# Fitting a nanobody to a Bacteroidota adhesin domain

How does a binder grip a surface that offers few large side chains? The target here is an adhesin domain-containing protein from Bacteroidota, possibly a single domain of it. The site is a patch of strands and loops rich in threonine, valine and glycine, where a partner must cover small nonpolar groups while satisfying nearby hydroxyls and backbone. All structures and binding effects below are computed predictions, not measurements.

Target sequence: MNILQIKSGKIEIRKDNGSLVRTIGNGDAVSADFNSDQSLVAITTVKGKVEIRKENGSLVRTIGNGDATNARWHGSDIAITTTKGKTELRKENDSLIRTL

Starting nanobody: QVQLVESGGGSVQAGGSLRLSCAASGSISSLFAVGWFRQAPGKEREGVAALLVEFDYAYYANSVKGRFTVSLDNAKNTVYLQMNSLKPEDTALYYCAAVKSLRFGYLAPSSYDYWGQGTQVTVSA

The predicted pose of the binder on its target:
Amino acid sequence: MNILQIKSGKIEIRKDNGSLVRTIGNGDAVSADFNSDQSLVAITTVKGKVEIRKENGSLVRTIGNGDATNARWHGSDIAITTTKGKTELRKENDSLIRTL
Amino acid sequence: QVQLVESGGGSVQAGGSLRLSCAASGSISSLFAVGWFRQAPGKEREGVAALLVEFDYAYYANSVKGRFTVSLDNAKNTVYLQMNSLKPEDTALYYCAAVKSLRFGYLAPSSYDYWGQGTQVTVSA
Repeated sequence: MNILQIKSGKIEIRKDNGSLVRTIGNGDAVSADFNSDQSLVAITTVKGKVEIRKENGSLVRTIGNGDATNARWHGSDIAITTTKGKTELRKENDSLIRTL
Repeated sequence: QVQLVESGGGSVQAGGSLRLSCAASGSISSLFAVGWFRQAPGKEREGVAALLVEFDYAYYANSVKGRFTVSLDNAKNTVYLQMNSLKPEDTALYYCAAVKSLRFGYLAPSSYDYWGQGTQVTVSA
């Protein structure tokens, strides 16, 4: 399984021995999280967007309300932490399930 | 350890402006975020603005967007909060806060480790 590291907004995908596989995103990431099979990455940008990208870097969709500070996979759903510290649980298609 | 000292509070009439300063004892470039918070009597402390230092990017509470601006002076190791078009509901004790490591919820008080003593802002009708 690969590891995500963020360095100065760049998302690095690395093997567990430290070797760089690739860099993805637009250099503006504050957090990133792999889904369970590492086929997708949920990326939170500095401007508060949540991008869902394939592991090769291709953008699938942008979700949320533009106020995200973190996004983590919860099964096939996404838990987004907002600027106020609230958690929104959303489906991958951006439908809001609930605010916690 | 980071020490934060706020200054610039005071009394002003509605529509007026104030600039708050937050001077840090350590290098601001080593911080992840600097936030401004406020607490009015009988209310919970709430986030007003936050600066992500590395990105030089600021978030604002909806109630202050367009009226308040955060800026950083690296040479003076100071973060400013410029408050324009002040309203009586802006009356509060204002705090500067900081955190060194990655945190989420930039306007949430629980995300910050270091706090100043606060400076009072009073806006009269």

Numbering runs sequentially along each chain and follows no antibody scheme. The nanobody approaches with its CDR2 and CDR3 loops. Every swap is in the binder, and each mutant is built on and compared with the current lead, the best design so far.

## 1. A33L + S111T

Neither A33 in CDR1 nor S111 in CDR3 makes lasting contact with the target. With A33L + S111T, the binder is predicted to bind much more avidly, and both swaps carry forward.

The new residues also stay off the target, so contacts do not explain the gain. Either might steady the loops from within.

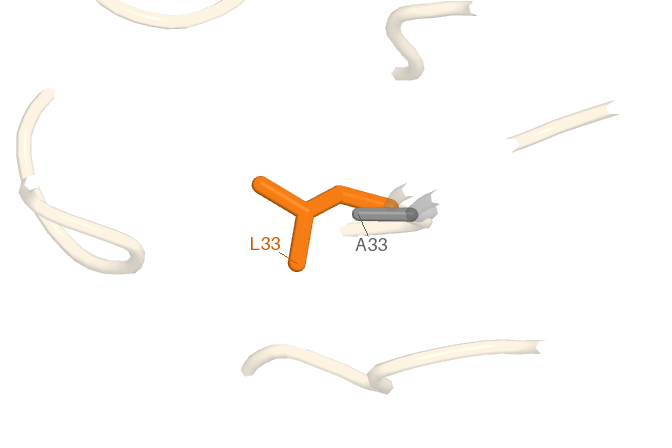
A33L, with the old side chain gray and the new one orange; target residues, blue in close-ups, are too distant to appear here. In every panel, a dashed line is a polar contact in that particular model; the text counts only contacts that most of the models share.

## 2. G105L + L107Q

In CDR3, the backbone of G105 hydrogen-bonds to target T69, while L107 rests against target T83 and shares a backbone hydrogen bond with it. In a word, the prediction is worse, and by a wide margin.

The mutant has no reliable docked position. Leucine may crowd a space suited to glycine, or polar glutamine may cover T83 poorly.

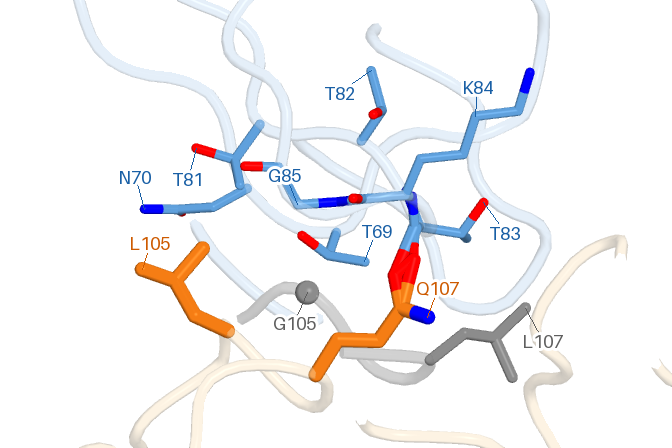
G105L + L107Q beside target T69, N70 and T81 through G85.

## 3. Y106F

Binder Y106 leans on target T69 and bonds backbone to backbone with target T83. Relative to the current lead, predicted binding persists essentially unchanged, so tyrosine stays.

F106 keeps both interactions, suggesting that the hydroxyl is dispensable. Binder Y59 loses its contact with target T83 and a hydrogen bond to target G48, at no evident net cost.

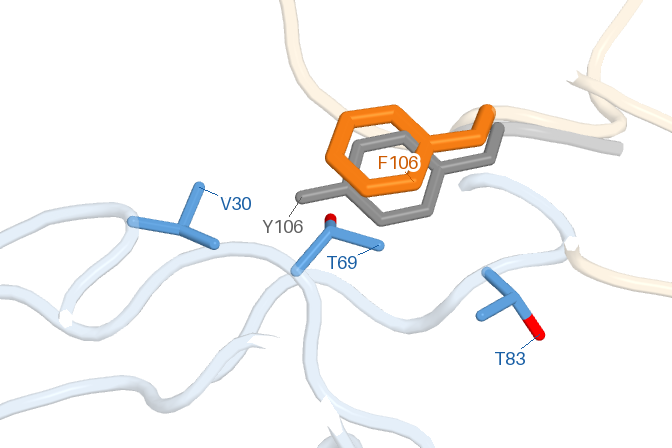
Y106F with target V30, T69 and T83.

## 4. Y59F + G105D

Y59 in CDR2 hydrogen-bonds to the backbone of target V46 and G48 and touches G48 and T83; binder G105 bonds to target T69. The computed verdict is strongly detrimental.

No convincing complex emerges. Phenylalanine lacks the hydroxyl that can bond to the target's backbone, and aspartate brings bulk and charge close to T69. Either could be responsible.

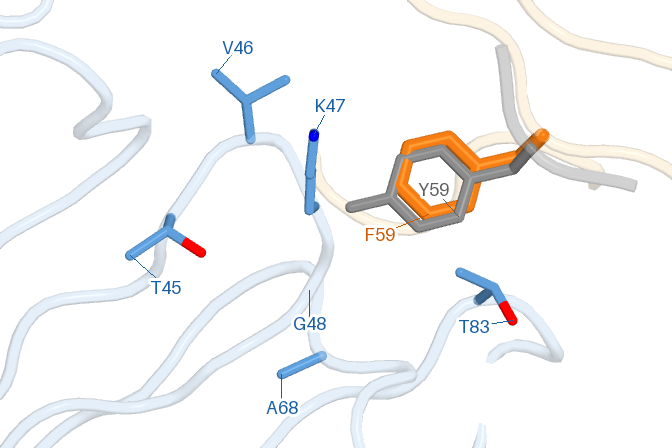
Y59F near target T45 through G48, A68 and T83.

## 5. S101N + F104P

In CDR3, S101 has no regular target partner, while F104 lies across target S31, T69, N70 and T81. This pair is predicted to make a better binder, and it becomes the current lead.

N101 stays off the target. P104 keeps T69, N70 and T81 but gives up S31, and binder F32 and L102 now reach target V30. Proline restricts the backbone and may hold the loop in a useful shape, though its effect cannot be separated from that of S101N.

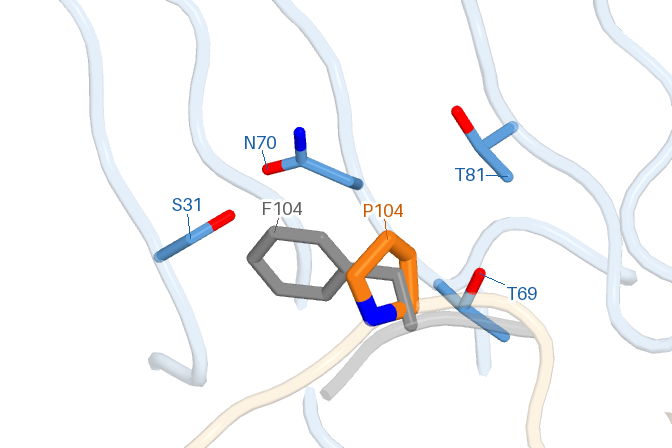
F104P with target S31, T69, N70 and T81.

## 6. D56N

Binder D56 sits between the contacting residues F55 and Y57 without engaging the target itself. The takeaway is that predicted binding holds steady, and the lead keeps aspartate.

N56 is equally uninvolved, so the negative charge seems to matter little here.

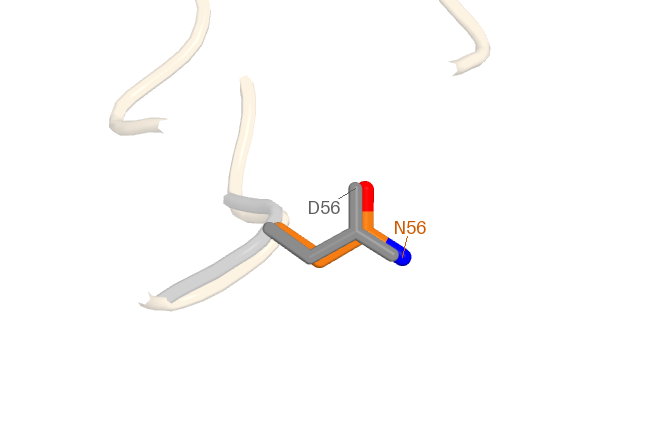
D56N, with no target residue near enough to draw.

## 7. F55P + Y59D

Binder F55 covers target G9 and V46, while Y59 bonds to the backbone of target V46 and G48 and touches T83. With F55P + Y59D, the binder is expected to bind far less avidly.

Its placement becomes uncertain. CDR2 loses both rings at once: proline offers less nonpolar surface, and aspartate probably cannot match tyrosine's reach or donate its hydrogen bond.

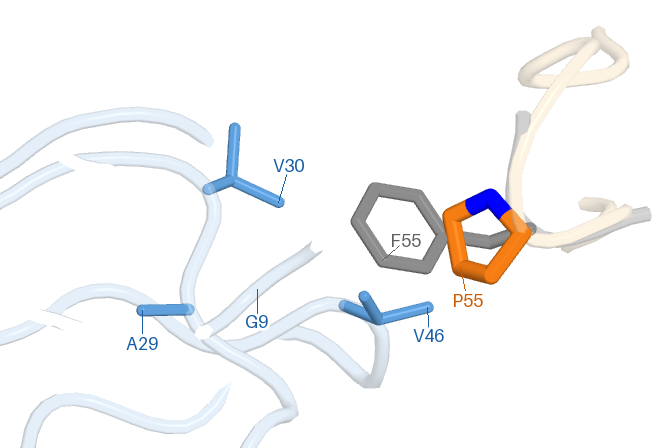
F55P laid onto the earlier design's pose, near target G9, A29, V30 and V46.

## 8. L107N

Binder L107 meets target T83 through both close contact and a backbone hydrogen bond. Summed up briefly, the prediction is much worse.

This lone swap leaves no trustworthy binding arrangement. Asparagine has the same backbone groups, so the likely problem is its shorter, polar side chain, a poor partner for threonine's methyl group.

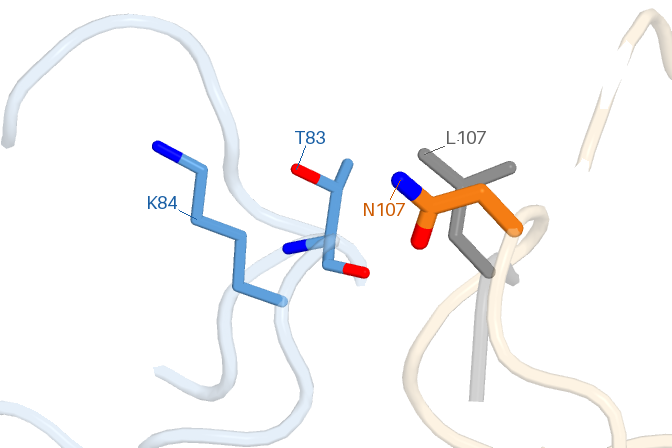
L107N beside target T83 and K84.

## 9. F55L + Y57W

Binder F55 lies against target G9 and V46, and Y57 against target V46 and K47. Relative to the current lead, predicted binding deteriorates sharply.

The mutant cannot be docked with confidence. Both new side chains are hydrophobic, so shape may be the issue: leucine lacks a flat face, and tryptophan may be too broad.

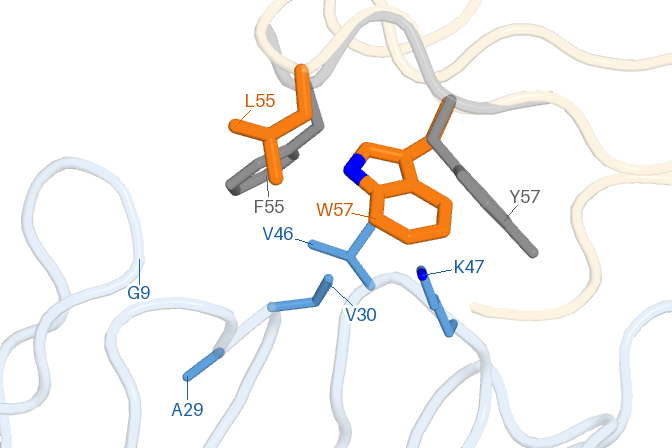
F55L + Y57W laid onto the earlier design's pose, near target G9, A29, V30, V46 and K47.

## 10. P104F + A108L

Binder P104 contacts target T69, N70 and T81, while A108 only grazes target T83, K84 and G85. The modelled verdict is detrimental.

F104 reaches the same residues as proline, and L108 still just skims the surface. Binder L102 loses target V30. The added bulk gains no new partners and may shift the loop.

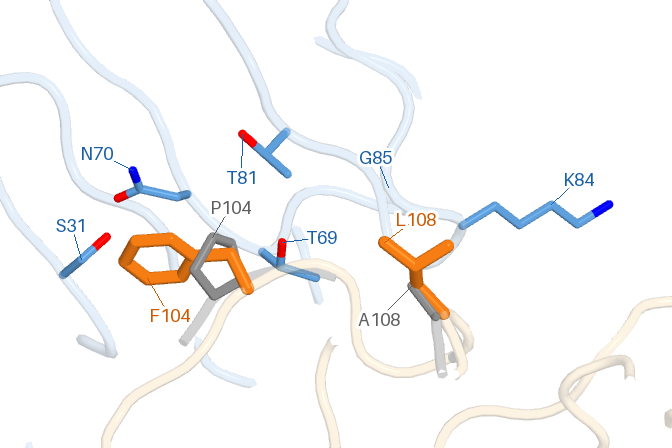
P104F + A108L with target S31, T69, N70, T81, K84 and G85.

## 11. F32N

F32 in CDR1 rests against target V30. The prediction marks F32N as a better binder, and the swap carries forward.

N32 makes no lasting target contact. Binder F55 regains V30, which it touched in the starting design, while binder L52 loses target V46. Removing one ring may let another settle more favorably, so a contact is not necessarily worth keeping.

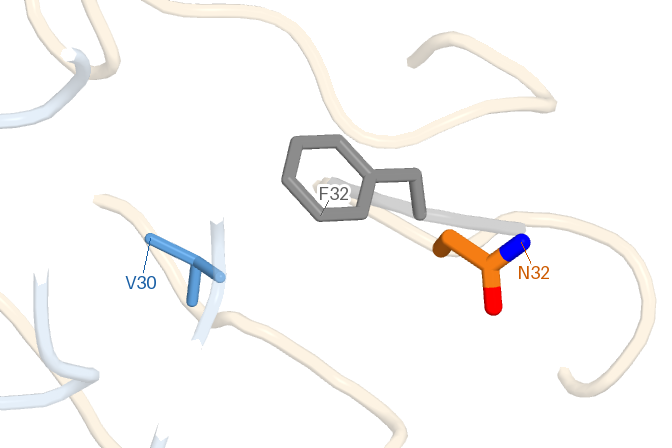
F32N beside target V30.

## 12. F55N + G105I

Binder F55 now spans target G9, V30 and V46, and G105 retains its backbone bond to target T69. The takeaway is that predicted binding falls steeply.

No dependable pose remains. Asparagine puts an amide against a largely nonpolar patch, and branched isoleucine may not fit where glycine does. As before, neither position is tested alone.

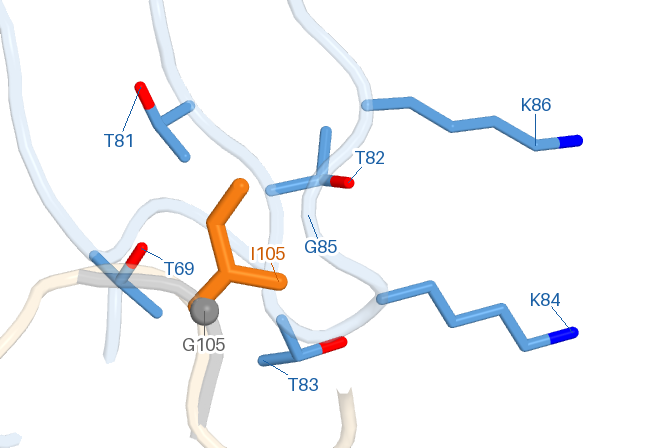
G105I laid onto the earlier design's pose, near target T69 and T81 through K86.

## 13. N32F + P104F

Binder N32 is clear of the target, and P104 sits against target T69, N70 and T81. With both phenylalanines restored, the binder is predicted to bind far less avidly.

F104 adds target S31 and binder L52 regains target V46, but F32 merely brushes target V30, which binder F55 and L102 both lose. Poorer coverage of V30 is a plausible cost.

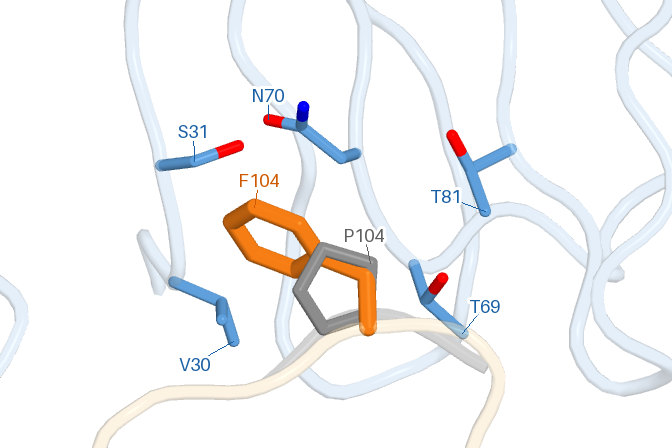
P104F with target V30, S31, T69, N70 and T81.

## 14. P104F + A108Q

Binder P104 touches target T69, N70 and T81, with A108 at the fringe of target T83, K84 and G85. In short, the prediction is far worse.

F104 adds target S31 and Q108 settles against target G85, so the contacts do not explain the decline. Every mutant that restores F104 fares worse, which suggests a role for proline's rigidity, although each carries another swap.

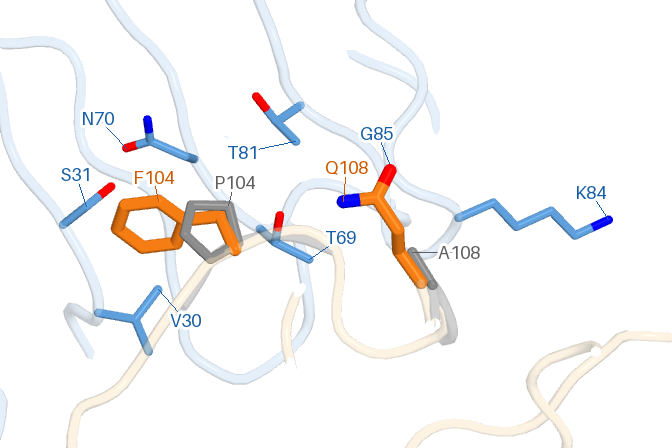
P104F + A108Q with target V30, S31, T69, N70, T81, K84 and G85.

## 15. Y106L + L107A

Binder Y106 and L107 both bond to the backbone of target T83, while lying against target T69 and T83 respectively. Against the current lead, computed binding deteriorates greatly.

The complex is no longer well defined. Smaller side chains may leave these threonines poorly covered and the backbone pairing unsupported.

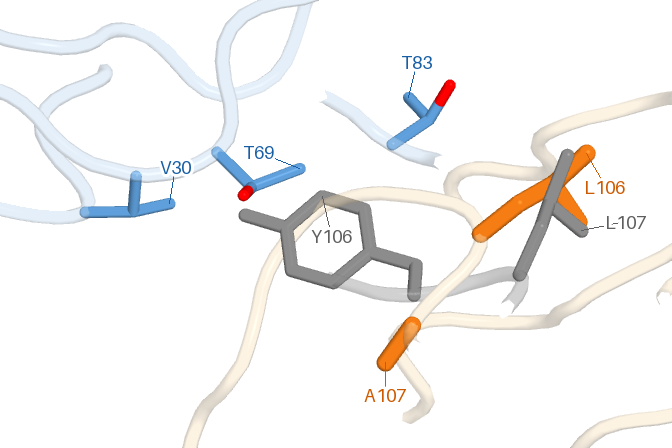
Y106L + L107A laid onto the earlier design's pose, near target V30, T69 and T83.

## 16. L107M

Binder L107 nestles against target T83 and hydrogen-bonds to its backbone. The predicted verdict is inconsequential, and leucine stays.

M107 preserves both interactions. Set beside L107N, this suggests that the position needs a sizeable nonpolar side chain, with some freedom in its shape.

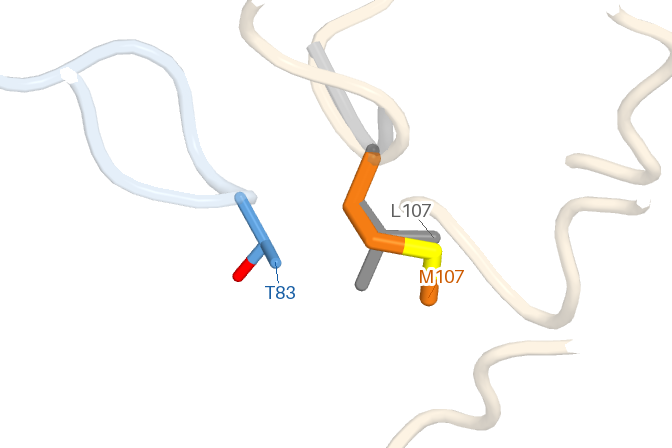
L107M beside target T83.

## What this target wants

The best design is mutant 11, carrying F32N, A33L, S101N, F104P and S111T. It has a confidently modelled interface and is predicted to bind far better than the start.

Final nanobody: QVQLVESGGGSVQAGGSLRLSCAASGSISSLNLVGWFRQAPGKEREGVAALLVEFDYAYYANSVKGRFTVSLDNAKNTVYLQMNSLKPEDTALYYCAAVKNLRPGYLAPSTYDYWGQGTQVTVSA

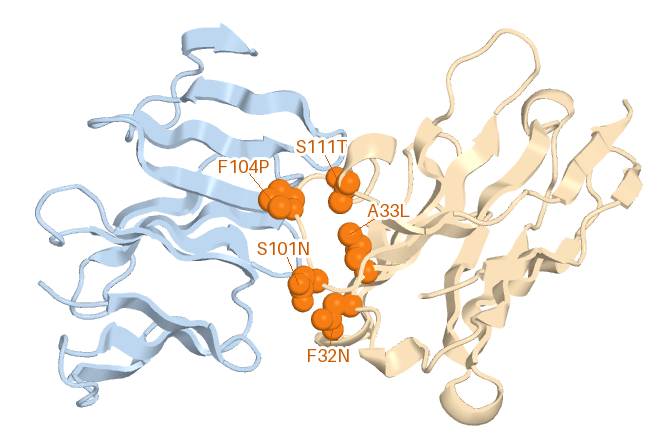
The final complex, with the target pale blue, the binder pale orange and side chains that differ from the start as orange spheres.

In CDR2, the predictions favor keeping F55 over target G9, V30 and V46, Y57 against target V46 and K47, and Y59 bonded to the backbone of target V46 and G48. These rings were only replaced in paired swaps, so their individual importance is uncertain.

In CDR3, they favor L102 against target V30, compact proline at 104 and glycine at 105 beside target T69. An aromatic ring at 106 and leucine or methionine at 107 appear to support the backbone pairing with target T83. Away from direct contact, they favor asparagine over phenylalanine at binder position 32, along with the pair L33 and T111.

The clearest thing to avoid is a short polar side chain at binder position 107. Paired swaps also argue against any added bulk at 105, phenylalanine at 104 with a larger residue at 108, and changes to the CDR2 rings. Throughout, the predictions favor a close fit over simply touching more of the target.